ParE, a plasmid stabilization system protein from Bacteroidota, belongs to a family of toxins from bacterial toxin–antitoxin systems. The site considered here spanned helices and neighboring strands, with hydrophobic side chains lying among acidic and basic ones.

Target sequence: MEVKVLWSDTALGQLEDIYSYYKEKASPTVARKIVKKLIEVSLILESNPMVGVLEPLLKGRVYGKEYRFLVEKNYKIIYCFNANIVEVMAVFDARQNPEKLKALTD

Starting minibinder, 70 residues: QRRRKFLDLRNARELFRNFFILFKKARGLPVDGDEVARTTRKFFSDDSENDEVGDYMGDFLRYLRALARQ

Modelled complex:
């Protein structure tokens, strides 16, 4: 039974923002590679959904959910895992104010 | 219903292929199967020596978000 990895609209929107940023700051080629890599990192979650580090800022904010993250360059890929389903909830710039992360649970 | 909308990206190549066909149709352009296959392959290539594949990522992400909302 394979683990399904699903991306939220919020996380896809953050990829869109990341693409727009690097397209302007560097080039479309650089921006595409960064976004592709962020998506590709999710492949590790198909075979190892518990590999991500527990996110302490989201601990206990939603009963029955544990939020984890993977790191790729400056980005945290925030996800949760329940019943063989990984839900990618956000792609968060780790250099930003970490309190912004709490908006995921609002 | 308060169902969250999520999208499975395991078949991103197939998703891009479908996106690109719709992208061409929306612009009144002919859909050429060889062009679709070639553009899809280049879009997913990690080879740093690849030619420019065109600026499709933004439109592709908007397409994916539209699917996620359905």
């Amino acid at each position: 039974m394979e683990v399904k990895v699903l991306w939220s609209d919020t996380a896809l929107g953050q990829l869109e923002d990341i693409y727009s940023y690097y397209k302007e700051k560097a080039s479309p080629t650089v921006a595409r590679k960064i976004v592709k890599k962020l998506i590709e990192v999710s492949l590790i979650l198909e075979s190892n959904p518990m590999v991500g580090v527990l996110e302490p800022l989201l601990k206990g904010r939603v009963y029955g959910k544990e939020y984890r993250f993977l790191v790729e360059k400056n980005y945290k890929i925030i996800y949760c895992f329940n019943a063989n389903i990984v839900e990618v909830m956000a792609v968060f710039d780790a250099r930003q104010n970490p309190e912004k992360l709490k908006a995921l649970t609002d | 219903q308060r169902r969250r909308k999520f999208l499975d990206l395991r078949n991103a190549r197939e998703l891009f292929r479908n996106f690109f066909i719709l992208f061409k149709k929306a612009r009144g352009l002919p859909v050429d199967g060889d062009e679709v296959a070639r553009t899809t392959r280049k879009f997913f290539s990690d080879d740093s020596e690849n030619d420019e594949v065109g600026d499709y990522m933004g439109d592709f992400l908007r397409y994916l978000r539209a699917l996620a909302r359905q």

The binder met the target's strands with its N-terminal loop, and the target's helices with its second and third helices and the loop between them. All structures were generated by modelling, and all effects on binding were predicted from them rather than measured. Each step mutated the best design so far and was compared with it.

## Step 1: K5R/S45E

Both mutations lay in binder loops, where K5 grazed target W7, S8 and D9, and S45 made a backbone hydrogen bond to target K36. Computed binding went up, and the pair was carried forward. R5 formed a salt bridge and a backbone-to-backbone hydrogen bond with target D9, the E45 backbone bonded to target R32, and binder E49 paired with target K33. Better anchoring of both loops probably helped, though neither mutation was tested alone.

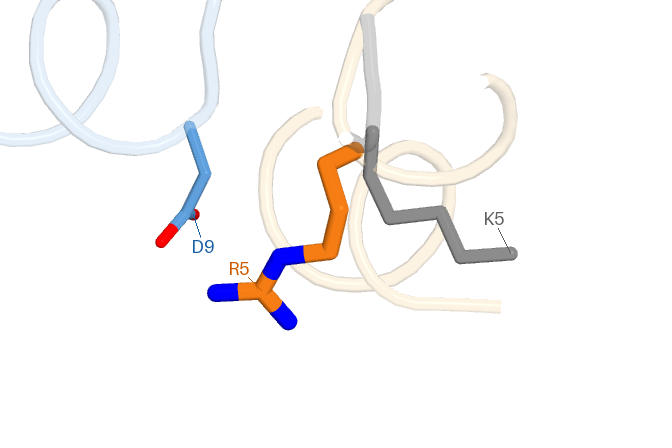
K5R beside target D9, with the old side chain in gray, the new one in orange and the target in blue. The close-ups each come from a single predicted structure, whose polar contacts are dashed; the text counts only contacts that most of the models share.

## Step 2: D55W

In the binder's third helix, D55 formed a salt bridge with target K23 and rested against P28. Tryptophan was predicted to be neutral and was not kept. It lay against both target residues, so nonpolar contact may have offset the lost charge pair.

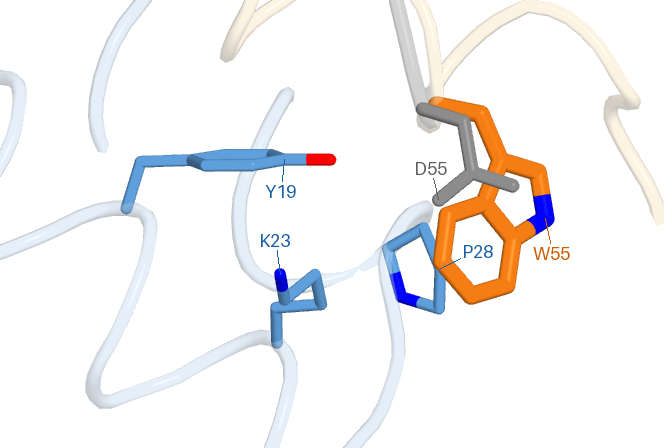
D55W with target Y19, K23 and P28.

## Step 3: S48V/D51E

Binder S48, in the interhelical loop, brushed target T29, R32 and K33, while D51, in the third helix, touched target P28 and hydrogen-bonded to T29. Computed binding stayed about level, and the pair was set aside. E51 had no lasting contact, but the V48 backbone bonded to target R32, and binder E49 and N50 found new hydrogen bonds. The loop apparently compensated by changing partners.

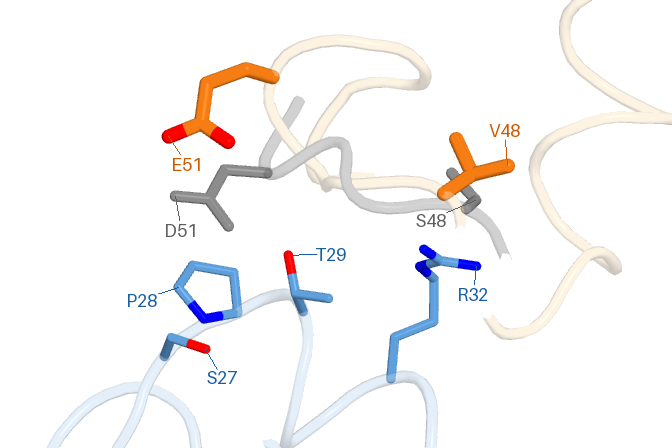
S48V/D51E with target S27, P28, T29 and R32.

## Step 4: F43W

F43, in the binder's second helix, lay against target R32 and bonded to it through the backbone. The variant was predicted to bind worse. W43 still touched target R32, but its backbone bond moved to K36, and binder D46 and E49 lost their salt bridges. The larger ring may have displaced the adjoining loop.

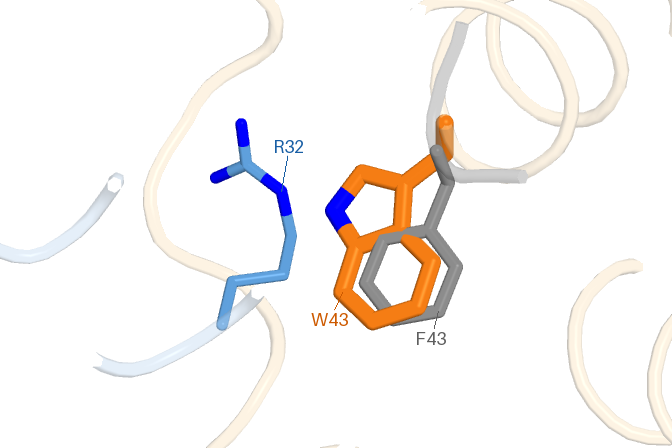
F43W beside target R32.

## Step 5: F6V

From the binder's N-terminal loop, F6 covered target strand residues L6, W7, S8, E87 and M89. Valine left computed binding essentially unchanged and was not adopted. It reached only target L6, W7 and E87, which suggested that a smaller hydrophobic side chain could suffice here.

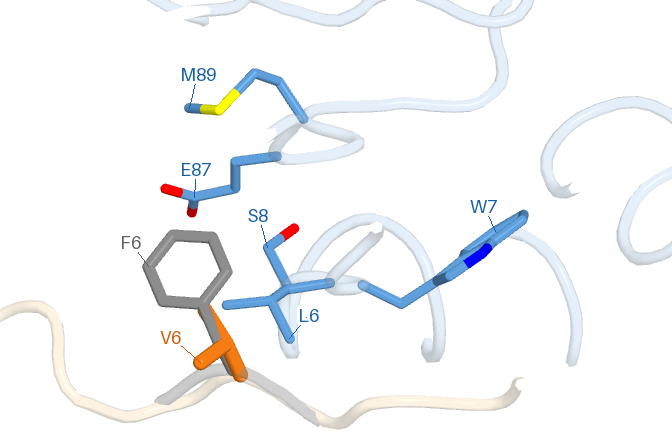
F6V with target L6, W7, S8, E87 and M89.

## Step 6: F43Y

This mutation added a hydroxyl to binder F43, which leaned on target R32. It was predicted to destabilize the complex. Y43 kept that contact without the backbone hydrogen bond, and binder D46 parted from target K36. As with tryptophan, the position seemed to have little room for a side chain larger than phenylalanine.

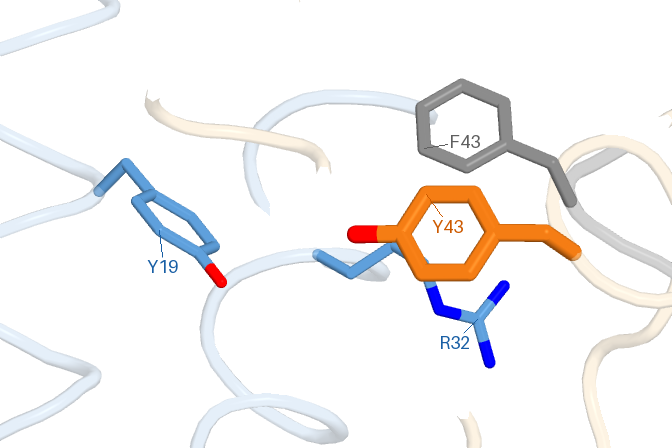
F43Y with target Y19 and R32.

## Step 7: S48Y/V53L

Binder S48 lay at the fringe of target T29, R32 and K33, and V53, in the third helix, only grazed target R32. Computed binding went down. The Y48 backbone bonded to target R32, L53 held no steady contact, and binder E49 lost its salt bridge to target K33. Similar changes had been tolerated in step 3, so the contacts did not readily explain the decline.

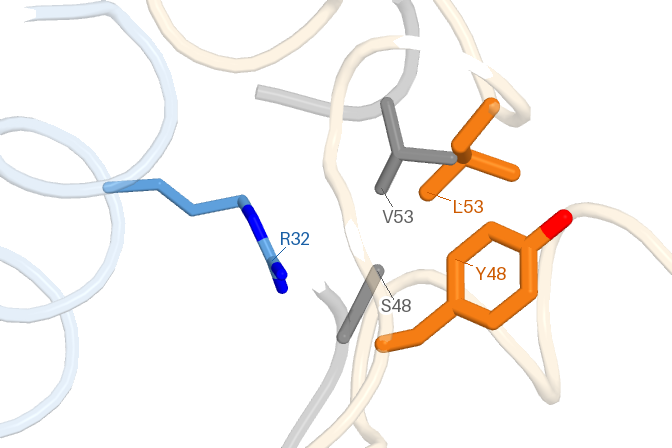
S48Y/V53L beside target R32.

## Step 8: L7V/L61R

Binder L7, in the N-terminal loop, paired its backbone with target W7 and touched L12. Binder L61, in the third helix, sat against target L15, E16 and V35. The double mutant was predicted to bind far worse, and no reliable arrangement of the complex emerged. A charge forced into a largely hydrophobic patch was a plausible cause, although L7V may also have disturbed the backbone pairing.

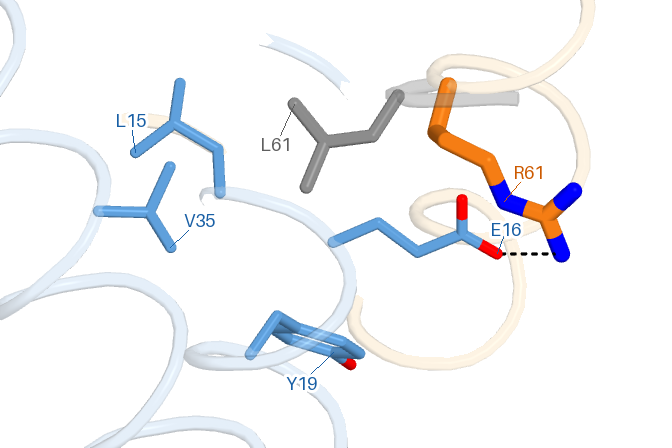
L61R with target L15, E16, Y19 and V35.

## Step 9: F6I/R69P

Binder F6 covered the target's strands, and R69, near the end of the third helix, formed a salt bridge with target D9. Together the mutations were predicted to be strongly deleterious. Neither new residue stayed in contact with the target. Proline removed a charge and may have frayed the helix, but isoleucine could have contributed too, despite the tolerance for valine.

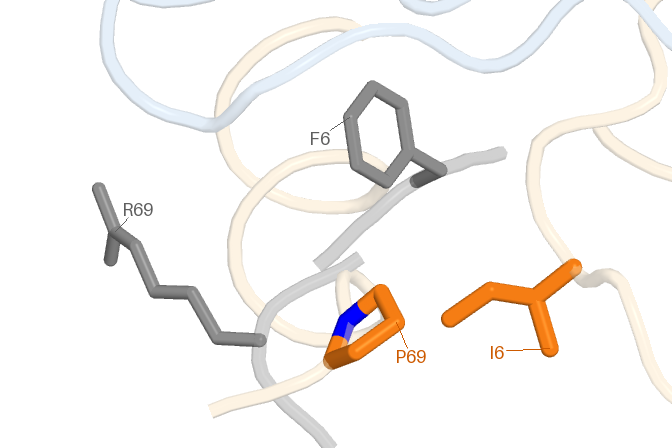
F6I/R69P, with the old binder superimposed on the new pose.

## Step 10: D55N/L64K

Along the binder's third helix, D55 paired with target K23 and touched P28, while L64 just reached target L12. Computed binding fell sharply. N55 hydrogen-bonded to target K23 and stayed against P28, and K64 skimmed target L12 and I39. Since step 2 had removed the charge of D55 without penalty, lysine in hydrophobic surroundings was the likelier cause.

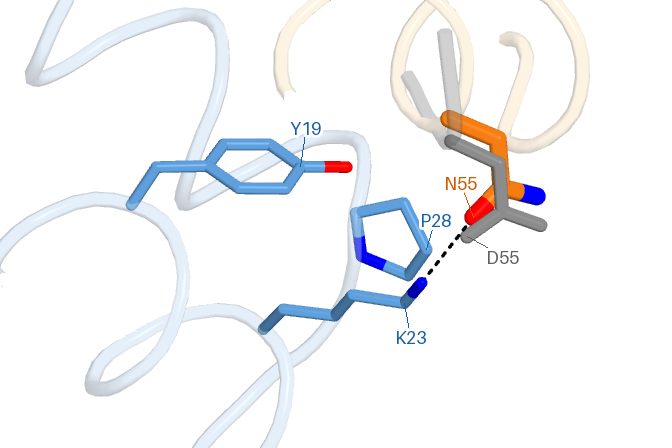
D55N with target Y19, K23 and P28.

## Step 11: F44Q

F44, in the binder's second helix, engaged target K36 through a backbone hydrogen bond. Glutamine was predicted to be deleterious. That bond survived, but the neighboring binder residue F43 lost its hold on target R32. The F44 ring may therefore have acted indirectly, by keeping this end of the helix in position.

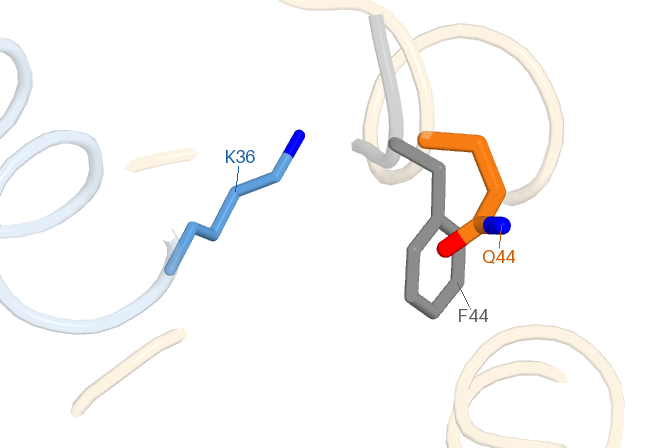
F44Q beside target K36.

## Step 12: F6W/L61M

Binder F6 rested on the target's strands, and L61 on target L15, E16 and V35. Replacing both was predicted to destabilize the complex greatly. W6 retained the partners of phenylalanine, whereas M61 exchanged target V35 for L12. Methionine may have fitted the space between the helices less well than branched leucine, though a cost from the bulkier tryptophan could not be excluded.

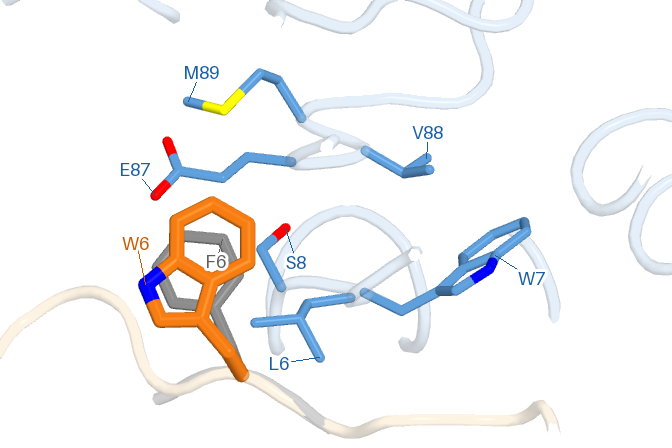
F6W with target L6, W7, S8, E87, V88 and M89.

## Step 13: F6N/L61V

The same binder residues, F6 on the target's strands and L61 on its helices, were made smaller. Computed binding went down steeply. N6 hydrogen-bonded to target E87 but lost M89, V61 fell short of target V35, and binder R5 lost its backbone bond to target D9. The repeated loss of target V35 hinted that this contact mattered, but a polar residue at position 6 may have shared the blame.

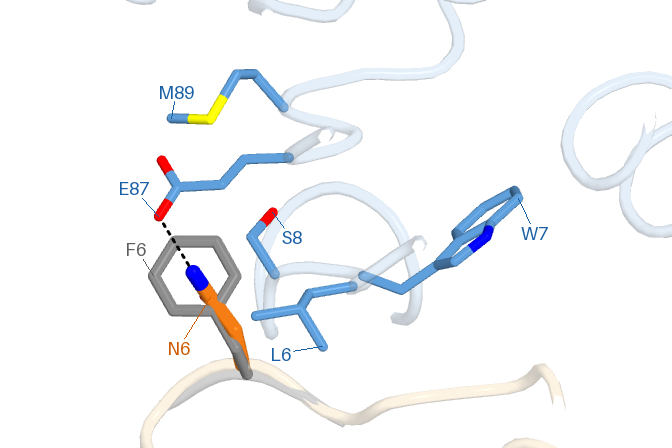
F6N with target L6, W7, S8, E87 and M89.

## Step 14: D55W/R65M

In the binder's third helix, D55 paired with target K23, while R65 formed salt bridges with target D9 and E16 and lay across L12 and G13. The combination was predicted to be neutral and was not retained. W55 rested on target K23 and P28, and M65 on target L12, G13 and E16. Methionine probably mimicked the long nonpolar stem of arginine well enough to offset the missing charge.

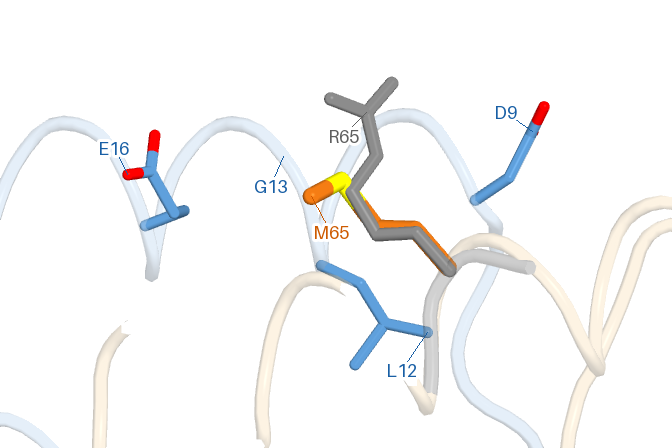
R65M with target D9, L12, G13 and E16.

## Step 15: N50D

N50, in the binder's interhelical loop, made a backbone hydrogen bond to target T29. Aspartate was predicted to be beneficial, and this variant became the best design so far. D50 only brushed target T29, so direct contacts did not explain the gain. The added negative charge may have suited the nearby target R32 and K33.

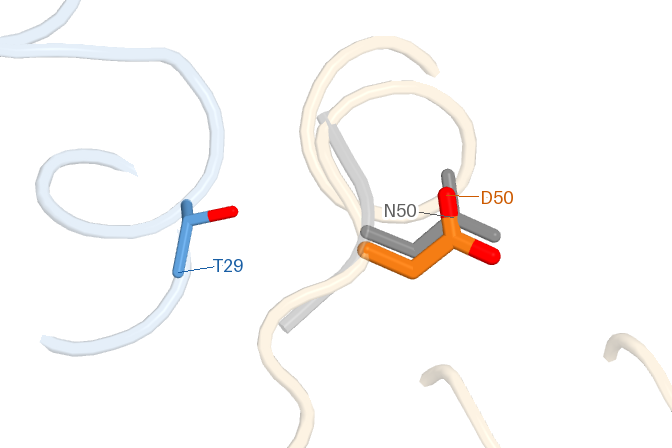
N50D beside target T29.

## Step 16: D50S/R65Y

Binder D50 lightly touched target T29, and R65 spanned target D9, L12, G13 and E16. This pair was predicted to bind worse. S50 grazed target T29 and R32, while Y65 lay on target D9 and G13, without the salt bridges or the L12 contact. A rigid ring may have followed this surface less well than a flexible chain, but losing the charge of D50 could also have counted.

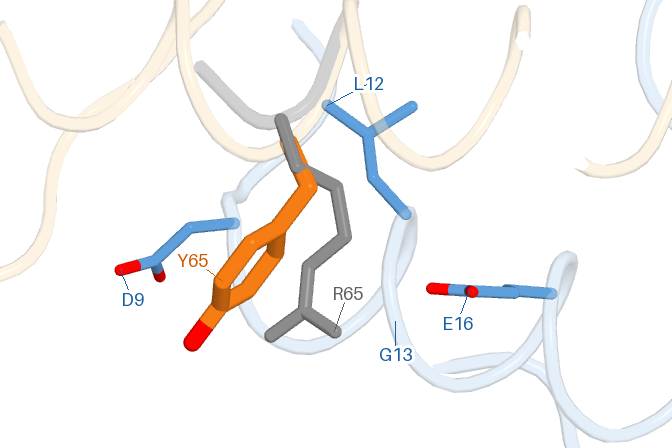
R65Y with target D9, L12, G13 and E16.

## Step 17: S48Y

Binder S48, in slight contact with target T29, R32 and K33, was now mutated alone. Computed binding decreased. The Y48 backbone bonded to target R32, but binder E49 separated from target K33, and binder D51 lost part of its hydrogen bonding to target T29. Consistent with step 7, a bulky ring seemed to unsettle this loop.

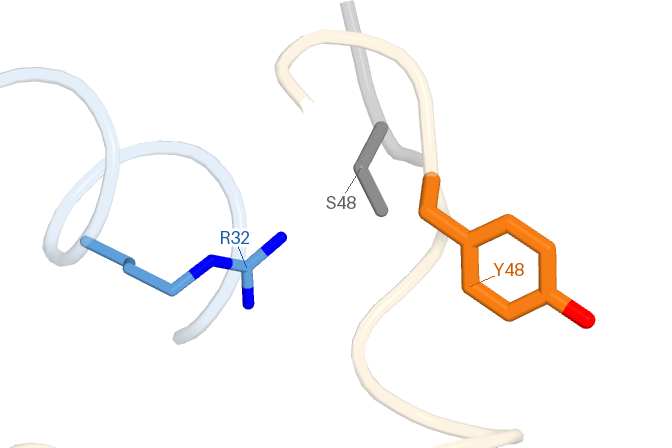
S48Y beside target R32.

## Step 18: R5G/D55S

In the best design so far, binder R5 held target D9 through a backbone-to-backbone hydrogen bond, and D55 paired with target K23 and touched P28. The mutations were predicted to stabilize the complex and were kept. G5 preserved the backbone bond, while S55 only grazed target Y19 and P28. No new attraction accounted for the gain. Glycine may have eased the loop's backbone geometry, but the two effects were not separated.

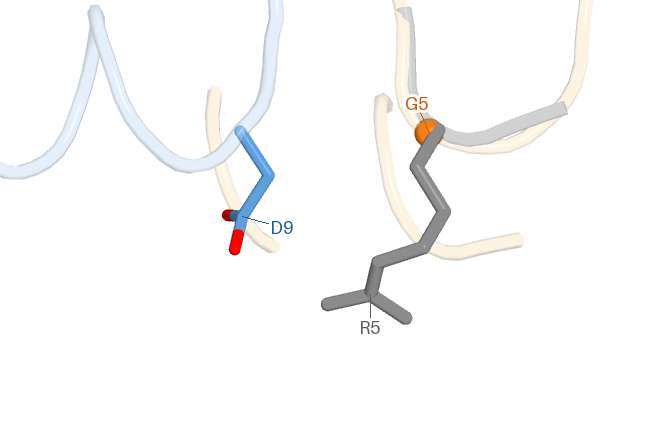
R5G beside target D9.

## The final design

The best design overall came from step 18. It carried K5G/S45E/N50D/D55S relative to the starting binder and was predicted to bind far better.

Final sequence: QRRRGFLDLRNARELFRNFFILFKKARGLPVDGDEVARTTRKFFEDDSEDDEVGSYMGDFLRYLRALARQ

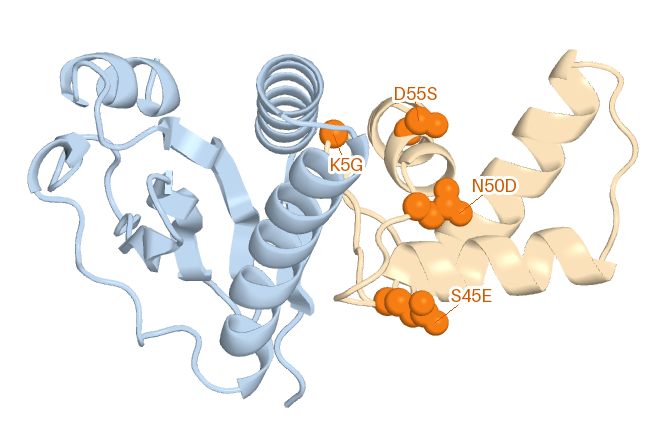
The final complex, with the target in pale blue, the binder in pale orange and the side chains that differ from the start as orange spheres.

At the target's strands, the predictions favored a binder loop whose backbone bonded to target D9 and W7 from positions 5 and 7. Position 5 needed no side chain, position 6 accepted phenylalanine or valine, and binder L9 rested on target W7 and I39.

At the target's helices, they favored a hydrophobic center, with binder M57 against target Y19, R32 and V35, and binder L61 against target L15, E16 and V35. Every variant that replaced L61 or L64 was predicted to bind far worse, although each carried a second mutation. Binder R62, R65 and R69 complemented the acidic patch of target D9 and E16, with methionine apparently tolerated at 65.

Near the basic target residues R32, K33 and K36, the preferred binder kept phenylalanine at 43 and 44, followed by an acidic loop with aspartate at 50. Position 55 did not need a salt bridge. The predictions argued against larger aromatics at 43, glutamine at 44 and tyrosine at 48 and, on the weaker evidence of paired mutations, against positive charge at 61 or 64 and proline at 69.